A nanobody against a Bacteroidota four helix bundle protein

The target was a four helix bundle protein from Bacteroidota: MKHNFRELKVWQDAITLAKEVYLHSRQFPESEKYGLTSQVNRAVVSIASNIAEGSGRNTNKDFCNFLGIALGSAYEAETQLILAKEFGFLSEDSLNHLVEKLNSLEKKISNLQSRLRD

The starting nanobody, numbered sequentially rather than by an antibody scheme, was: QVQLQESGGGLVQAGGSLRLSCAASGRTDSILGMAWFRQTPGKEREFVAAISWRRGITLYADSVKGRLTISRGNAKNTVSLQMNVLKPDDTAVYYCAAVVKEDGKSVHYWGQGTQVTVSS

Folding the sequences together gives this model.
Amino acid sequence: MKHNFRELKVWQDAITLAKEVYLHSRQFPESEKYGLTSQVNRAVVSIASNIAEGSGRNTNKDFCNFLGIALGSAYEAETQLILAKEFGFLSEDSLNHLVEKLNSLEKKISNLQSRLRD
Amino acid sequence: QVQLQESGGGLVQAGGSLRLSCAASGRTDSILGMAWFRQTPGKEREFVAAISWRRGITLYADSVKGRLTISRGNAKNTVSLQMNVLKPDDTAVYYCAAVVKEDGKSVHYWGQGTQVTVSS
Repeated sequence: MKHNFRELKVWQDAITLAKEVYLHSRQFPESEKYGLTSQVNRAVVSIASNIAEGSGRNTNKDFCNFLGIALGSAYEAETQLILAKEFGFLSEDSLNHLVEKLNSLEKKISNLQSRLRD
Repeated sequence: QVQLQESGGGLVQAGGSLRLSCAASGRTDSILGMAWFRQTPGKEREFVAAISWRRGITLYADSVKGRLTISRGNAKNTVSLQMNVLKPDDTAVYYCAAVVKEDGKSVHYWGQGTQVTVSS
């Protein structure tokens, strides 16, 4: 079953979240170059990419599998944002804002998986 | 106000292992985390691994994932870098860093470095 991925709310939310993560992470210290900026941005872009790829697959089972990969990328991004806050690269207010949006996206992905299994 | 001392470097054959250690002393109560970086001649210092103090969350450079492991050491204010399946490309001076909260900012303190040489 194929979907128009640009019309999927989960894809739209993932793109918006990727923009917000980029804007916050560009403030991370460049002189130390932990690679955290690169890693977290890669993880959040992967959420949207896997939603889009899954939506183009021929079966709901394949779509669910790609949504599972997207969910894994969301957990990775969440962990990296928590680490950024622990190192003082990200404020607690910024962490709370981003994690709230990320958790909302995770729930939407999970709900979509459940509907596809039915 | 934080001093770092690396140890455990040396010469090892390719495929071998080394364990680096770094001990922090001085005003250590504000350490947020510790990290390892490395540098080869003619190149910029490269991030290797980091661990946060509070939750023990680890971060690795892509080039070392699966081969190098950062962990808290047995001694107080110590971190270790377990280095397995070493390659000649891992030859570098390895620097320990501590991330410390000072005046509302994250400040880095650096050790003097320890040489790791991997022979083919």

All structures and binding outcomes described here came from computation, and none was measured in an experiment.

1. The change V99→Y, in CDR3, left predicted binding about the same. The valine had only grazed target Y34 and F87, whereas the tyrosine lay against F87 and F89 and hydrogen-bonded to E32. Meanwhile, binder A35, F37 and F47 lost their hold on target Y34, which may have offset the gain. The starting design remained the current lead.

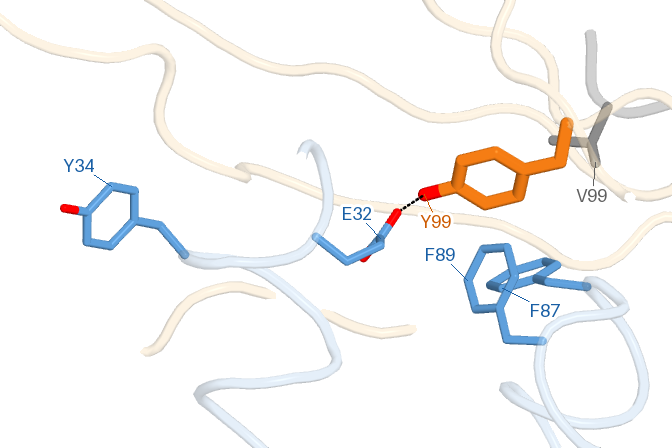
V99→Y near target E32, Y34, F87 and F89, with the old side chain in gray, the new one in orange and target residues in blue. The close-ups each come from a single predicted structure, whose polar contacts are dashed; the text goes by what most predictions agree on, which may be fewer bonds.

2. H108→Q, also in CDR3, was predicted to impair binding severely. The histidine had rested against target E32 and Y34 and hydrogen-bonded to Y34. The mutant could not be placed reliably on the target, suggesting that the starting interface depended on this ring.

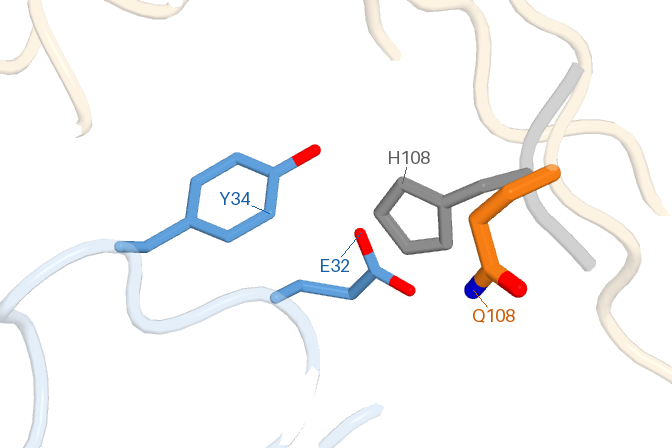
H108→Q near target E32 and Y34, with the mutant overlaid on the earlier pose.

3. With L59→F in CDR2, the nanobody became a far poorer predicted binder. The leucine had nestled against target L36 and L83, and no dependable binding geometry emerged without it. A rigid phenyl ring, though also hydrophobic, may have been the wrong shape for this helical surface.

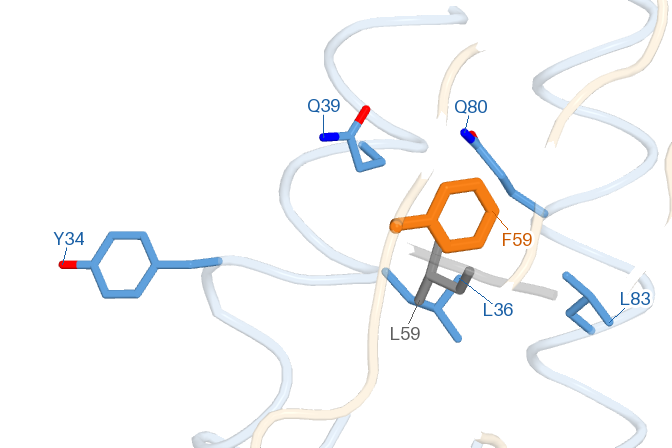
L59→F among target Y34, L36, Q39, Q80 and L83.

4. Together, I57→L in CDR2 and V99→Y and H108→Q in CDR3 were predicted to stabilize the complex, and this mutant became the current lead. Binder L57 kept contact with target L83 but left I82. Y99 again met target E32, F87 and F89, while Q108 hydrogen-bonded to S31. As in mutant 1, binder A35, F37 and F47 released target Y34. That rearrangement may have made the histidine dispensable, but no single change could be credited.

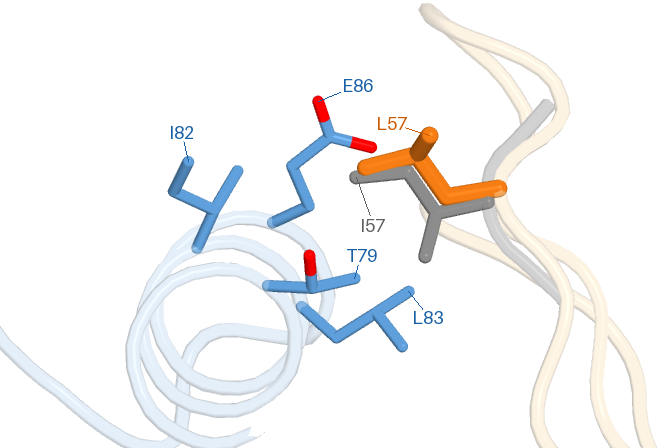
I57→L beside target T79, I82, L83 and E86.

5. The combination of A50→S, I51→K and L59→Y, all in CDR2, was expected to hurt binding. Binder S50 still touched target F87, and K51 remained at its fringe. Y59 added hydrogen bonds to target Q39 and Q80, but binder Y60 lost its backbone hydrogen bond to Q39. That loss, or the cost of placing polar groups near F87, may have outweighed the new bonds.

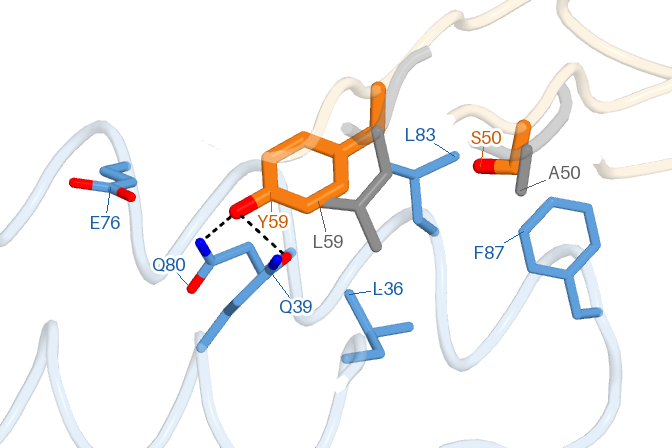
L59→Y and A50→S with target L36, Q39, E76, Q80, L83 and F87.

6. A mutant carrying A50→G and R55→G in CDR2 and S106→F in CDR3 was predicted to destabilize the complex greatly, and its position on the target was uncertain. The glycines removed a methyl group against target F87 and a salt bridge to E86. The phenylalanine replaced a small serine that had hydrogen-bonded to the F87 backbone beside G88 and F89. Any of these could have been responsible.

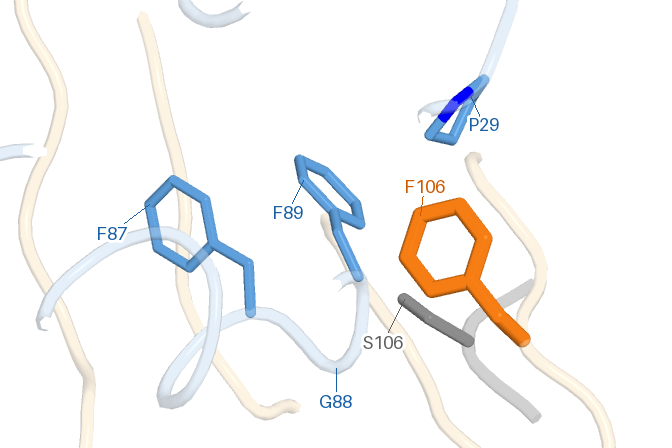
S106→F near target P29, F87, G88 and F89.

7. G33→A in CDR1, S52→P in CDR2 and Q108→M in CDR3 gave a much poorer predicted binder, which docked differently. Binder S52 had hydrogen-bonded to target E86, and Q108 to S31, but neither replacement could supply the same polar group. In the new arrangement P52 had no stable partner, while A33 and M108 merely brushed target T79 and E86, respectively.

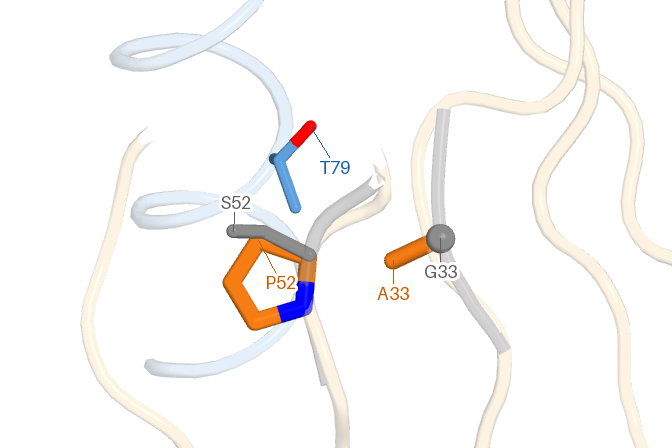
S52→P and G33→A with target T79, the old binder being overlaid on the new pose.

8. Combining G33→A in CDR1 with S52→N and T58→V in CDR2 was expected to hurt badly. No trustworthy model of the complex resulted. Binder G33 and T58 had been marginal to target F87 and L83, whereas S52 had fitted against E86 and F87. Asparagine can donate hydrogen bonds but may have been too large there, although the other changes were not ruled out.

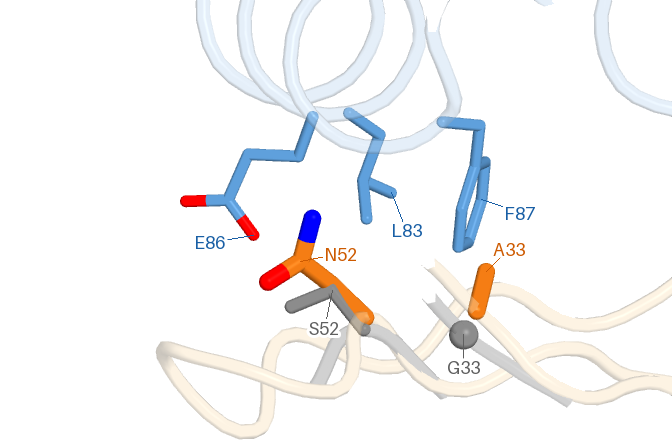
S52→N and G33→A near target L83, E86 and F87, with the mutant superimposed on the earlier pose.

9. S30→G in CDR1, R54→K in CDR2 and K101→E in CDR3 were jointly predicted to improve binding, and all were carried into the current lead. Binder positions 30 and 101 had no lasting target contact before or after. K54 gained contact with target E86 but, like the arginine, lay near the positive charge of K85. These small differences did not clearly explain the gain.

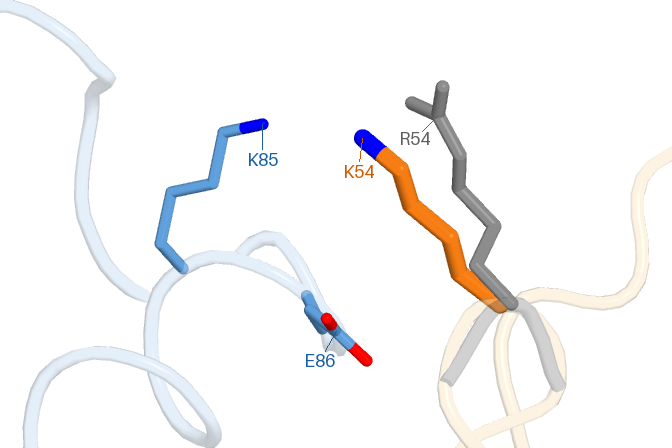
R54→K beside target K85 and E86.

10. The CDR2 change R55→K was predicted to impair binding. Lysine still touched target E86, but the salt bridge and backbone hydrogen bond to that residue disappeared. Positive charge alone was apparently insufficient, perhaps because arginine's longer reach and broad guanidinium group suited the carboxylate better.

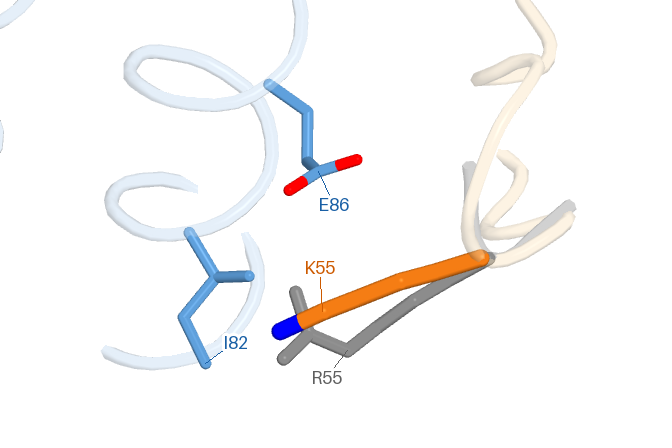
R55→K beside target I82 and E86.

11. A50→T, S52→T and L59→Y, all in CDR2, were predicted to destabilize the complex sharply. Both threonines kept contact with target F87, but binder position 52 lost its hydrogen bond to E86 despite retaining a hydroxyl. Y59 bonded to target Q39 and Q80 and left L36. As in mutant 5, the tyrosine came with loss of the backbone bond between binder Y60 and target Q39, although its own effect was not isolated.

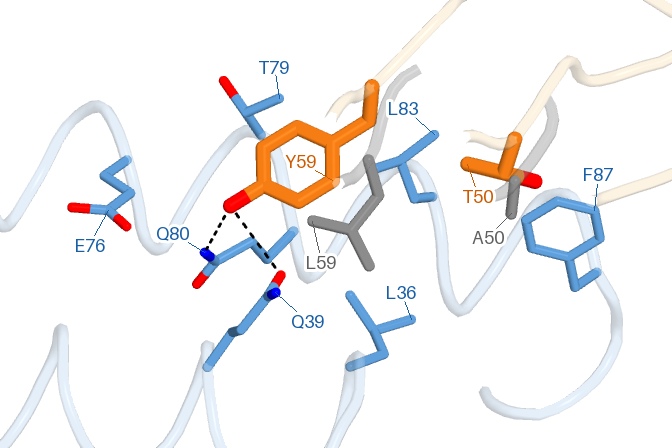
L59→Y and A50→T amid target L36, Q39, E76, T79, Q80, L83 and F87.

12. Changing CDR2 by A50→F, K54→L and L59→V produced a far poorer predicted binder, with no convincing placement on the target. A phenyl ring may have crowded target F87, and valine may have fallen short of L36, Q39 and L83. Binder position 54 also lost its charge near target K85 and E86. These effects could not be separated.

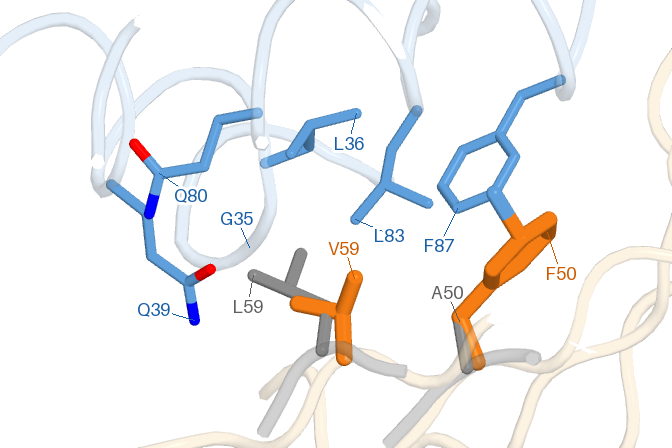
L59→V and A50→F with target G35, L36, Q39, Q80, L83 and F87.

13. On its own, S52→M in CDR2 was expected to hurt greatly, and the complex could no longer be modelled with confidence. Methionine lacked the hydroxyl that had bonded to target E86 and needed more room beside F87. Together with the proline, asparagine and threonine mutants, this pointed to a tight site suited to serine.

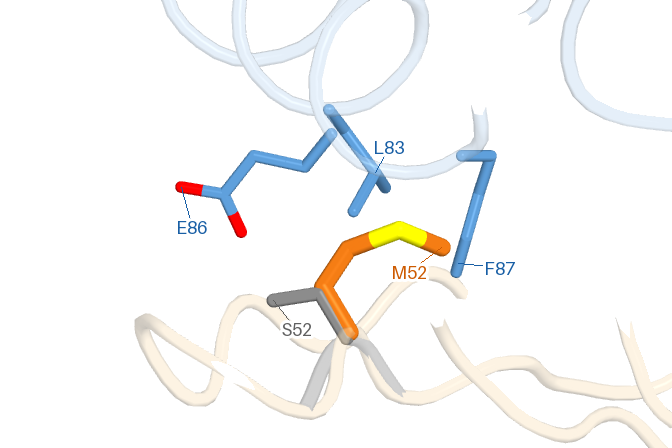
S52→M near target L83, E86 and F87, with the mutant overlaid on the earlier pose.

14. Y99→S in CDR3 was predicted to impair binding heavily. Serine still touched target F87 but reached neither F89 nor E32, and a new contact between binder L57 and target I82 did not compensate. The tyrosine had made little difference in mutant 1, so its reach seemed to matter once the accompanying changes were in place.

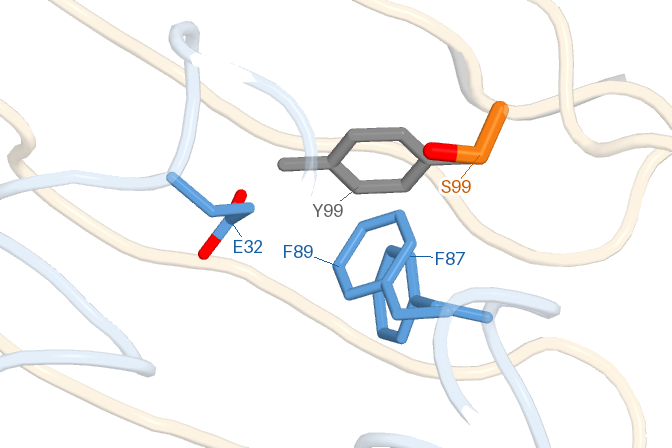
Y99→S near target E32, F87 and F89.

15. Predicted binding was essentially unchanged by I51→L in CDR2. Both isomers made only glancing contact with target F87, so the exchange probably altered little at the interface. The current lead kept its isoleucine.

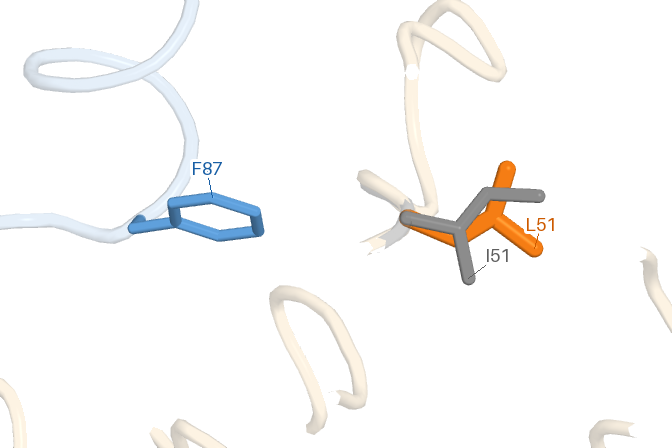
I51→L near target F87.

16. L57→F, in CDR2, made the nanobody a much poorer predicted binder. The ring retained contact with target L83 and added I82, so the contacts did not account for the result. Since isoleucine had also touched both residues, a smaller aliphatic side chain may simply have fitted this helix face better.

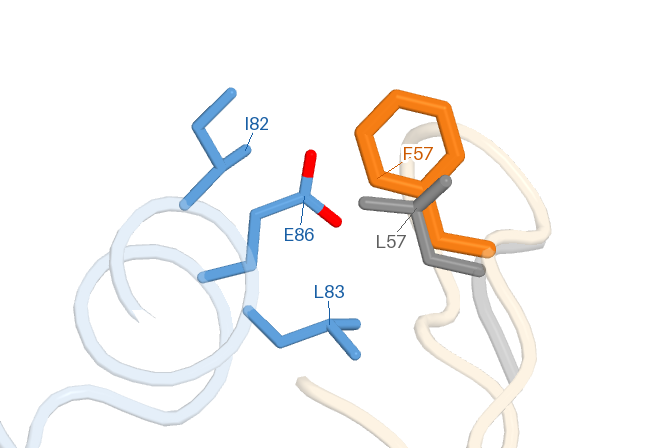
L57→F beside target I82, L83 and E86.

17. A50→M in CDR2 was expected to help, and the mutant became the current lead. Alanine had reached only target F87, whereas methionine spanned L83, F87 and F89. Binder L57 also gained contact with target I82, and L59 with Q80, although W110 left target S31. The long, flexible side chain probably filled hydrophobic space that alanine had left empty.

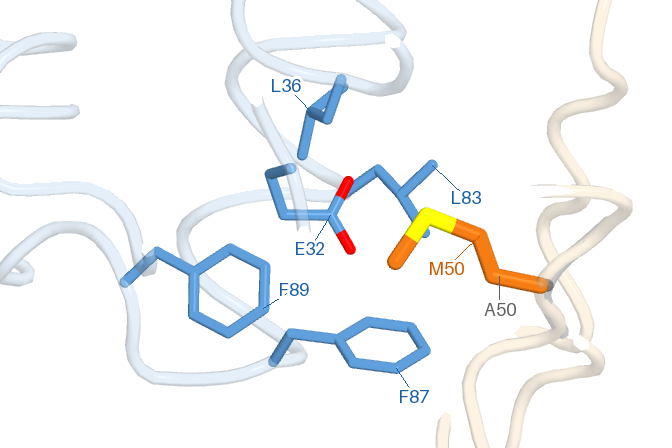
A50→M among target E32, L36, L83, F87 and F89.

18. R55→G and L59→I in CDR2, with Y99→W in CDR3, were predicted to destabilize the complex strongly. Binder G55 kept the backbone hydrogen bond to target E86 but lost the salt bridge, and K54 also left E86. I59 touched target L36 and L83 but gave up Q39 and Q80, while W99 still lay against F87 and F89. Mutant 10 made the lost salt bridge a plausible cause, though not necessarily the only one.

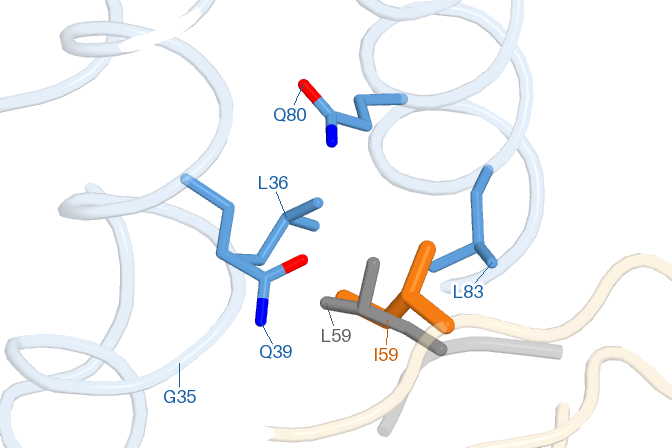
L59→I with target G35, L36, Q39, Q80 and L83.

The best design was mutant 17, which carried S30→G, A50→M, R54→K, I57→L, V99→Y, K101→E and H108→Q. It was a far better predicted binder than the starting nanobody, and its interface was modelled with confidence.

Its sequence was: QVQLQESGGGLVQAGGSLRLSCAASGRTDGILGMAWFRQTPGKEREFVAMISWKRGLTLYADSVKGRLTISRGNAKNTVSLQMNVLKPDDTAVYYCAAYVEEDGKSVQYWGQGTQVTVSS

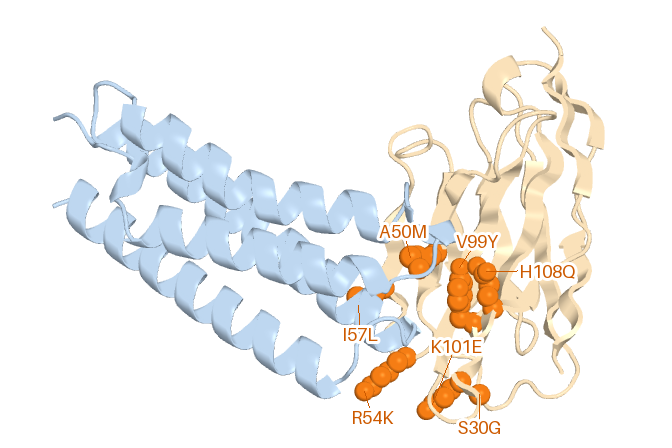
The whole final complex, with the target in pale blue, the binder in pale orange and side chains that differ from the start as orange spheres.

Overall, the predictions favored a binder that covered the target's hydrophobic patch of L83, F87 and F89, using a flexible methionine at binder position 50 and a tyrosine at 99. At target E86, they favored serine at binder position 52 for a hydrogen bond and arginine at 55 for a salt bridge. Leucines at binder positions 57 and 59 suited the neighboring helical surface, the former against target I82 and L83 and the latter against L36, Q39 and Q80. Around this core, binder Y60 hydrogen-bonded to target Q39, S106 to the F87 backbone and Q108 to S31, while framework E44 and D62 formed salt bridges with target K33 and R42.

The predictions argued against aromatic rings at binder positions 57 and 59, larger residues at 52, lysine at 55 and shrinking Y99 to serine. They favored glutamine at 108 only in company with L57 and Y99. Added contacts were no guarantee of better predicted binding, especially where an existing bond to target E86 or Q39 was lost.